# A nanobody meets a DGQHR domain-containing protein

Our target is a DGQHR domain-containing protein from Pseudomonadota, possibly just one domain of it: MATEVIGTASRKKVVRTRKTTAYPALLMTQNKHRFYFTTIPVDDIFNYCFVARRDEDPGAGFQRALNESRADDIAAYLAVGTGSIPSNVVLSAQDNANFAYNRKTKSISFARETAAFLVLDGQHRLWGYQKCSVRHRVPVCSGQLIPDTALSFSSATAGASPSLN

Our starting nanobody, numbered sequentially along its chain: QVQLVESGGGLVQAGGSLRLSCAASGLSSSNVNRGWFRQAPGKEREFVAAILSSGSTNYADSVKGRFTISRDNSKNTQYLQMNSLKPEDTAVYYCAATDGYSSGGLLIFAYWGQGTQVTVSS

Co-folded model of the target and the binder:
Amino acid sequence: MATEVIGTASRKKVVRTRKTTAYPALLMTQNKHRFYFTTIPVDDIFNYCFVARRDEDPGAGFQRALNESRADDIAAYLAVGTGSIPSNVVLSAQDNANFAYNRKTKSISFARETAAFLVLDGQHRLWGYQKCSVRHRVPVCSGQLIPDTALSFSSATAGASPSLN
Amino acid sequence: QVQLVESGGGLVQAGGSLRLSCAASGLSSSNVNRGWFRQAPGKEREFVAAILSSGSTNYADSVKGRFTISRDNSKNTQYLQMNSLKPEDTAVYYCAATDGYSSGGLLIFAYWGQGTQVTVSS
């Protein structure tokens, strides 16, 4: 269920500002790439994320399925109530996120828009939280959409460890 | 098996219009969120527009006011009307859909079309 329908005072059909919340963040720069490390309550972020399966093999005619059983395993792990997931969720801010960094306050802000963030890493973790009632503040690494394509740094292409990703 | 098939791409001069269509099969017409994405040469795939099963729409800032997403559930088809096209709109456009169960806020676009080329000349 998308957040825009559930009735609360904060859900008015909005003349909303595009910068609704700011989060203290640490900026890291590697060459031309800026990354912002922060923590965000998971409910404040997963409603504005989307997962786009890698489909760079169009000749196969079959899109790779997101592994729901892996998300179920993560939800079960979280529900036990004793575990933690310290790995960053890696997010690529899309155009509609109006993603911004304020160097005076050392914080990031973004608009609470549908599909504001592409999930580059951590999609199963986010899906796991969606499948259960456990809510944590989660570590987030975020940045602007475009890595330098000559270097191919997308985490979707990294083949990261299969653990809790 | 789910299939999404785009059509309507082509070459158009700046200022012109195109309407993209994406017919879906093997997919529920009413419980699914639909989206359009694009990928220009040498760039990552980027969000263009979404229409949720509720009817709510969202757009990338770069296309807001020029592009309109819509859907016809009776034909299991989504559309992207693109007006006032600019050379920077040149890309392969992909339609996408969620997997039919979307009770949370996270959009999981599990199904993708093959893409259709849109080229805007100046």

Every structure and effect we discuss comes from a computer prediction of the interface, not from measurement.

## p.Tyr59Ser/p.Gly105Phe

We begin in two binder loops. Tyr59, in CDR2, grazes the target's Asn96, while Gly105, in CDR3, hydrogen-bonds through its backbone to the target's Gln130.

This step scores below the starting design, which remains the parent, our best design so far. The variant has no reliable pose. A phenyl ring may be too bulky for glycine's place, but the swaps cannot be separated.

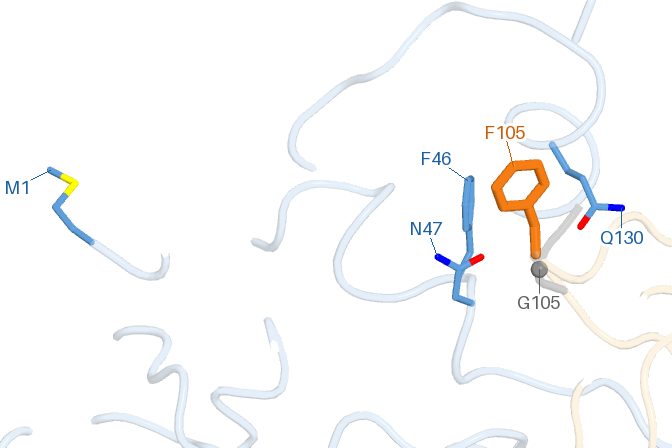
Here is p.Gly105Phe near the target's Met1, Phe46, Asn47 and Gln130, with the old side chain gray, the new one orange and target residues blue. Each close-up shows one of several predicted models, with close polar atoms joined by dashes; the discussion ignores those that don't recur across predictions.

## p.Asn58Leu/p.Tyr111Gln

In CDR2, Asn58 hydrogen-bonds to the target's Glu113 and rests against Thr114. Tyr111, in CDR3, makes no lasting contact.

The pair is predicted to be harmful, so we drop it. Again the placement is uncertain. Leucine may sit poorly beside those polar target residues, or the tyrosine may support its own loop.

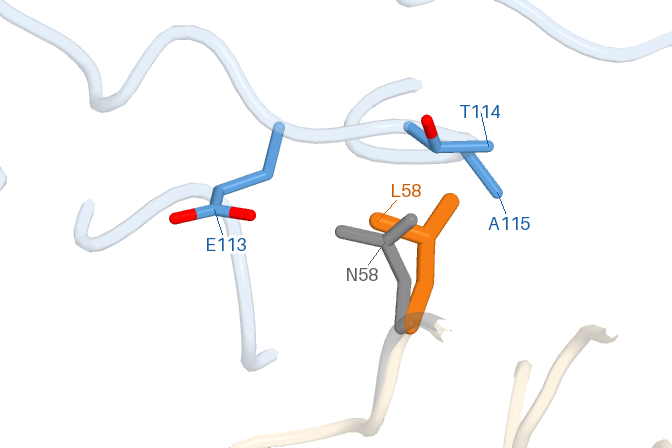
We see p.Asn58Leu, overlaid on the parent's pose, with the target's Glu113, Thr114 and Ala115.

## p.Ser54Asp/p.Ala110Glu

Ser54, in CDR2, has no stable contact, and Ala110, in CDR3, just brushes the target's Arg53 and Gln63.

The variant scores above the parent and replaces it. Asp54 still touches nothing consistently, but Glu110 lies against the target's Arg53 and Arg64, forming a salt bridge with Arg53. The binder's Ile108 also reaches Arg53, while its Asp61 loses a backbone hydrogen bond. Charge pairing plausibly helps in this pose, though neither swap is tested alone.

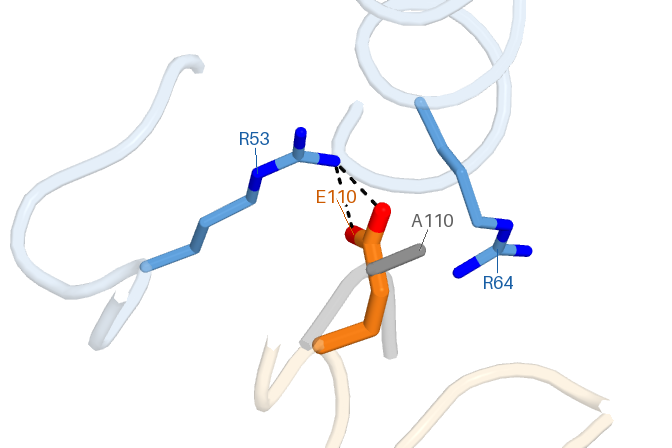
This is p.Ala110Glu with the target's Arg53 and Arg64.

## p.Leu52Ile/p.Gly105Gln

Leu52, in CDR2, skims the target's Thr114. Gly105 now lightly touches the target's Phe46, Asn47, Cys49 and Gln130.

Together these swaps are predicted to be harmful, and the parent stays. Ile52 loses its slight contact, while Gln105 settles against Phe46 and Asn47. So added contact is no guarantee of improvement; perhaps the loop needs glycine's flexibility.

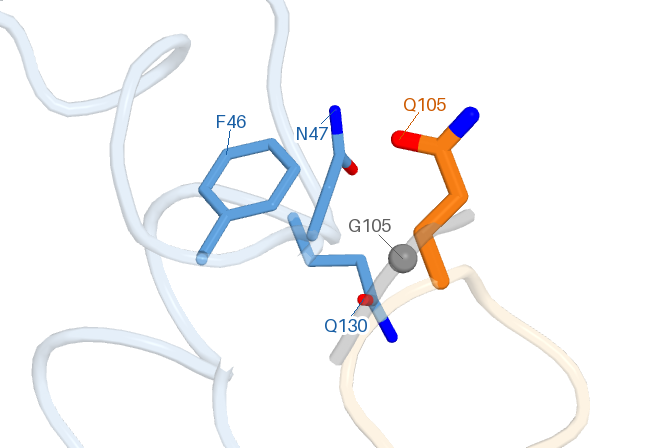
The target's Phe46, Asn47 and Gln130 appear beside p.Gly105Gln.

## p.Val32Arg/p.Asn58Gly

Val32, in CDR1, makes no regular contact. Asn58 now both leans on and hydrogen-bonds to the target's Thr114.

This step is predicted to be helpful, and we keep both swaps. Arg32 finds no steady partner and Gly58 only grazes Thr114, but the pose moves. The binder's Phe37 meets the target's Ala52, and its Tyr59 and Asp61 gain backbone hydrogen bonds to Asn96 and Asp95, respectively. Binder residues 108 to 110 lose contacts with Arg53. Removing a side chain may let the nanobody settle differently, although Arg32 could contribute too.

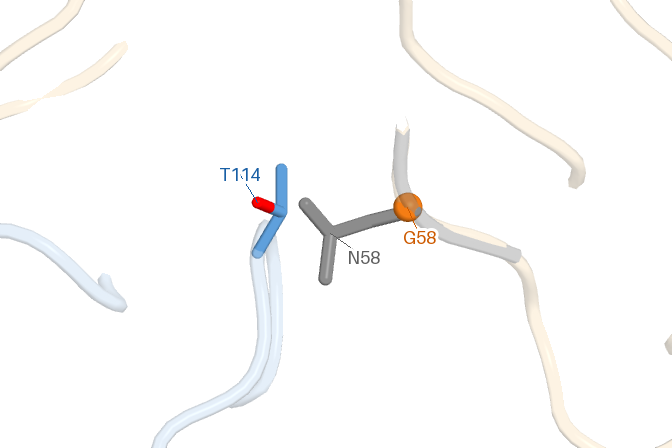
Here p.Asn58Gly appears with the target's Thr114, the old binder overlaid on the new pose.

## p.Thr57Asp/p.Ile108Trp

Thr57, in CDR2, brushes the target's Thr114, and Ile108, in CDR3, sits against the target's Leu66 and Trp127.

The result scores far below the parent and is discarded. Asp57 still brushes Thr114, and Trp108 adds contact with the target's Val51. But the pose shifts: although the binder's Gly104 gains a backbone hydrogen bond, its Phe37 leaves Ala52 and its Phe109 leaves Phe50. The large indole may pry neighboring contacts apart.

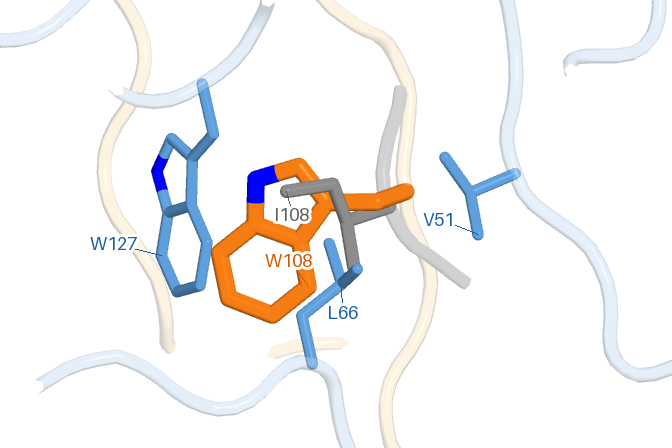
We look at p.Ile108Trp among the target's Val51, Leu66 and Trp127.

## p.Ser30Tyr/p.Leu52Ile

Ser30, in CDR1, has no lasting target contact, while Leu52 rests on the target's Thr114.

This pair scores below the parent, so we move on without it. Tyr30 gains no stable contact and Ile52 keeps Thr114, yet the binder shifts, and its Asp61 and Ser62 lose backbone hydrogen bonds to the target's Asp95. Both variants with Ile52 have fallen short, which casts suspicion on its branching near the backbone without proving it responsible.

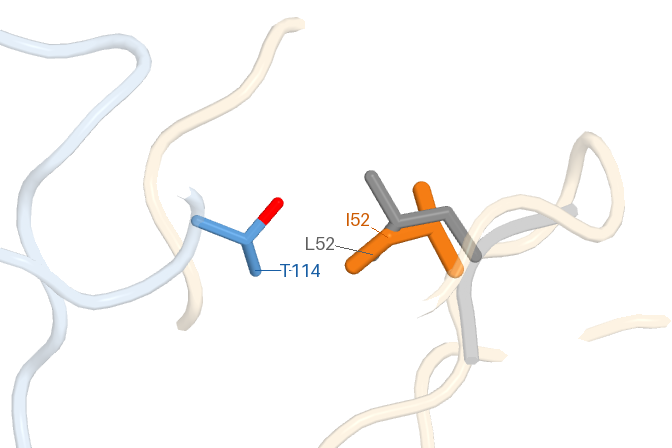
This view shows p.Leu52Ile and the target's Thr114.

## p.Leu106Phe/p.Ile108Glu

Look at Leu106 in CDR3. It nestles against the target's Cys49, Phe50, Val51, Leu126 and Trp127, and its backbone hydrogen-bonds to Phe46 and Gln130. Ile108 touches Leu66 and Trp127.

The swaps are predicted to be very harmful, and neither is kept. No dependable pose emerges. Presumably a rigid ring fits this pocket poorly, a carboxylate is costly on the greasy surface beside it, or both.

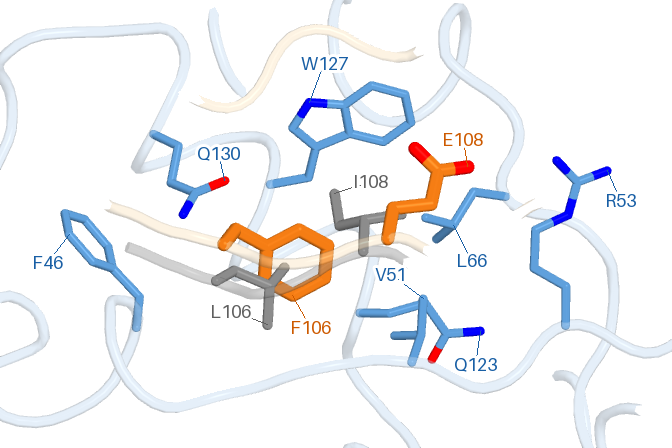
Around p.Leu106Phe/p.Ile108Glu are the target's Phe46, Val51, Arg53, Leu66, Gln123, Trp127 and Gln130.

## p.Leu106Arg/p.Leu107Ile

Leu106 fills that same pocket. Its neighbor Leu107 lies on the target's Phe50 and pairs backbone to backbone with Cys49 and Val51, much like an added strand.

We land far below the parent's score and leave it unchanged. The binder cannot be placed with confidence. Burying arginine's charge among nonpolar residues is the likelier problem, though isoleucine may add to it.

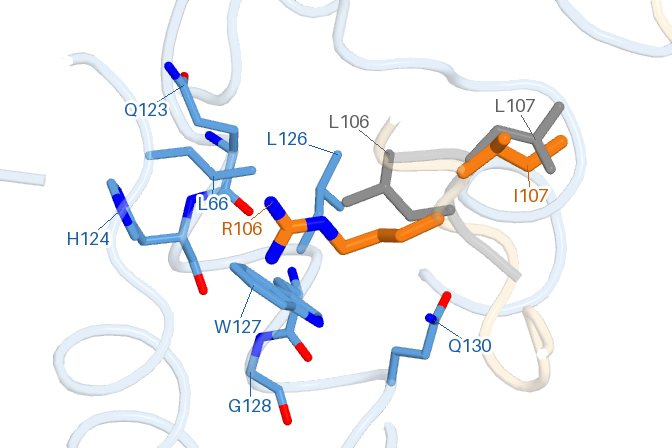
Overlaid on the parent's pose, p.Leu106Arg/p.Leu107Ile is shown with the target's Leu66, Gln123, His124, Leu126, Trp127, Gly128 and Gln130.

## p.Asp99Glu/p.Glu110Ala

Both positions are in CDR3. Asp99 sits near a like charge, the target's Glu68, and Glu110 by now has no steady contact.

This variant scores above the parent and takes over. The pose adjusts, and Glu99, still near Glu68, now lies against the target's Trp127. Its extra methylene may provide useful reach. Ala110, the original residue, grazes Arg53; with the salt bridge already gone, reverting probably sacrifices little.

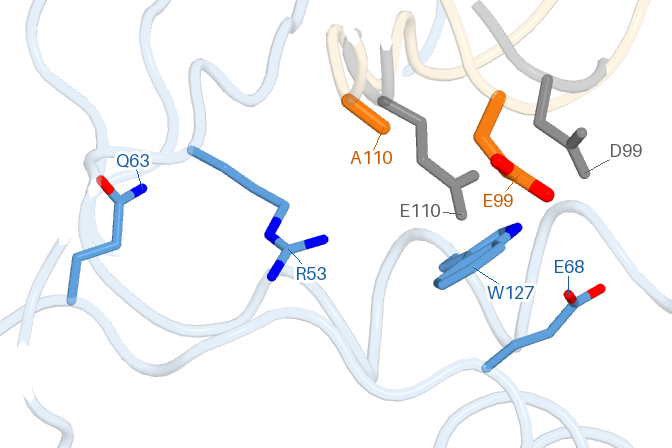
Here is p.Asp99Glu/p.Glu110Ala with the target's Arg53, Gln63, Glu68 and Trp127.

## p.Ala50Thr/p.Tyr59Thr

Back in CDR2, Ala50 skims the target's Thr114, and Tyr59 makes a backbone hydrogen bond with the target's Asn96.

The change is predicted to be harmless, but without a clear gain the parent stays. Thr50 still skims Thr114, and Thr59 only brushes Asn96. That hydrogen bond appears dispensable here.

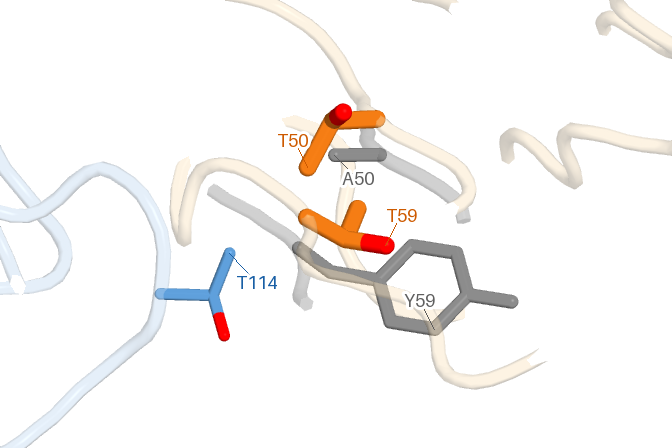
The target's Thr114 is drawn with p.Ala50Thr/p.Tyr59Thr.

## p.Leu106Ile/p.Leu107Phe

We return to Leu106, in the pocket by the target's Leu126 and Trp127, and Leu107, on the target's Phe50.

These swaps score below the parent and are set aside. The backbone hydrogen bonds survive, and Phe107 still covers Phe50. Ile106 loses Phe50 but picks up the target's Gln123. Shape seems to matter here, beyond simply being hydrophobic.

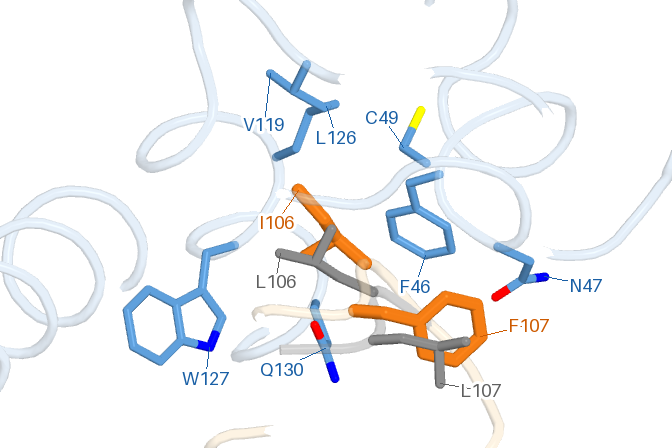
We see p.Leu106Ile/p.Leu107Phe with the target's Phe46, Asn47, Cys49, Val119, Leu126, Trp127 and Gln130.

## p.Leu52Lys/p.Phe109Ile

Leu52 lightly touches the target's Thr114. Phe109, in CDR3, presses on the target's Phe50 and pairs its backbone with Val51.

The prediction is that this step is very harmful, so the parent holds. Lys52 merely grazes the target's Asn47 and Thr114. Ile109 keeps the backbone bond but loses Phe50. As the pose shifts, the binder's Glu44 leaves Pro147, and its Asp61 and Ser62 lose their backbone bonds to Asp95. The missing aromatic contact may have steadied the whole arrangement.

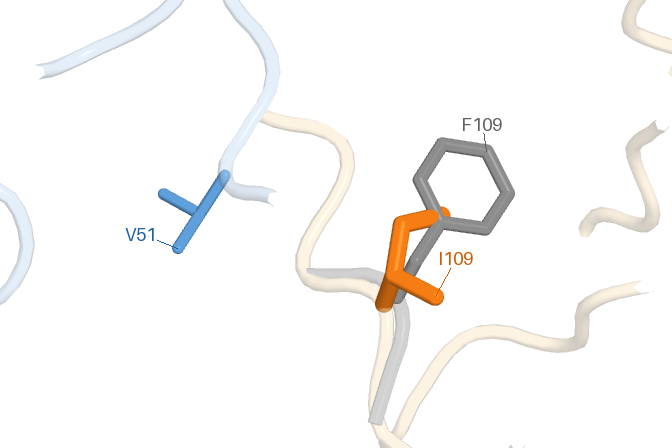
This is p.Phe109Ile with the target's Val51, the old binder overlaid on the new pose.

## p.Leu52Ala/p.Leu106Arg

Again we take Leu52, at the edge of the target's Thr114, and Leu106, enclosed in its pocket.

The variant scores far below the parent and is dropped. It has no trustworthy pose. Arg106 has now fared this way with two different partners, which strengthens the inference that the pocket disfavors charge.

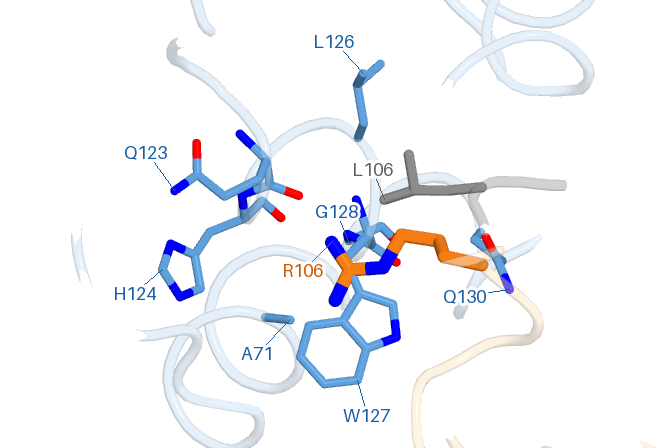
On the parent's pose, p.Leu106Arg appears with the target's Ala71, Gln123, His124, Leu126, Trp127, Gly128 and Gln130.

## p.Leu107Gly/p.Phe109Lys

Leu107 and Phe109 both lie against the target's Phe50, and both hydrogen-bond to its strand through their backbones.

Replacing them is predicted to be very harmful, and we keep the parent. The pose becomes uncertain. Glycine removes one nonpolar side chain and loosens the backbone, while lysine puts a charge in place of the other, probably leaving Phe50 poorly covered.

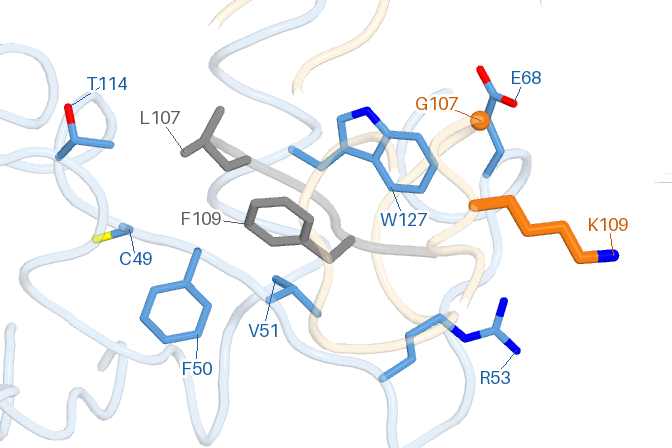
Overlaid on the parent's pose, p.Leu107Gly/p.Phe109Lys is drawn with the target's Cys49, Phe50, Val51, Arg53, Glu68, Thr114 and Trp127.

## What this target wants

Our best design carries p.Val32Arg/p.Ser54Asp/p.Asn58Gly/p.Asp99Glu. It scores far above the start, with a confidently predicted interface.

Its sequence is: QVQLVESGGGLVQAGGSLRLSCAASGLSSSNRNRGWFRQAPGKEREFVAAILSDGSTGYADSVKGRFTISRDNSKNTQYLQMNSLKPEDTAVYYCAATEGYSSGGLLIFAYWGQGTQVTVSS

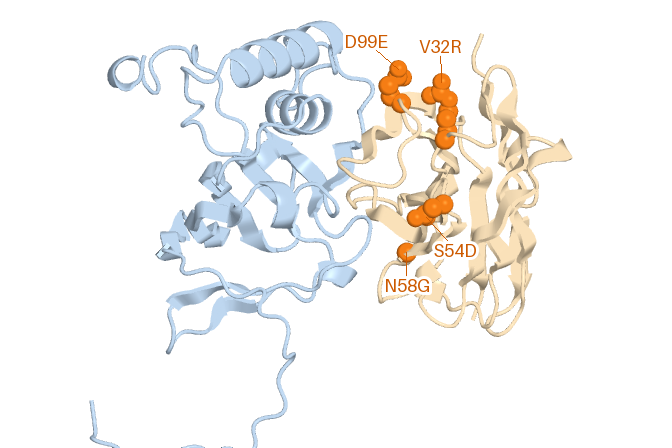
In the whole final complex, the target is pale blue, the binder pale orange, and side chains that differ from the start are orange spheres.

So what do the predictions favor? Above all, a hydrophobic CDR3 segment whose backbone pairs with the target's Cys49 and Val51. They favor leucine at binder position 106, in the pocket by Leu126 and Trp127, and isoleucine at 108, against Trp127. The binder's Leu107 and Phe109 cover the target's Phe50, helped by framework residues Phe37 and Phe47.

Around that core, the binder's Asp61 and Ser62 hydrogen-bond to the target's Asp95. Glycine at binder position 58 and glutamate at 99 accompany predicted gains, though each arrives with a partner swap. A salt bridge from position 110 appears optional.

The predictions argue against charge at binder positions 106, 108 and 109, larger rings at 106 to 108 and, more tentatively, replacing Gly105 or Leu52. They favor preserving the snug nonpolar core and making adjustments around its rim.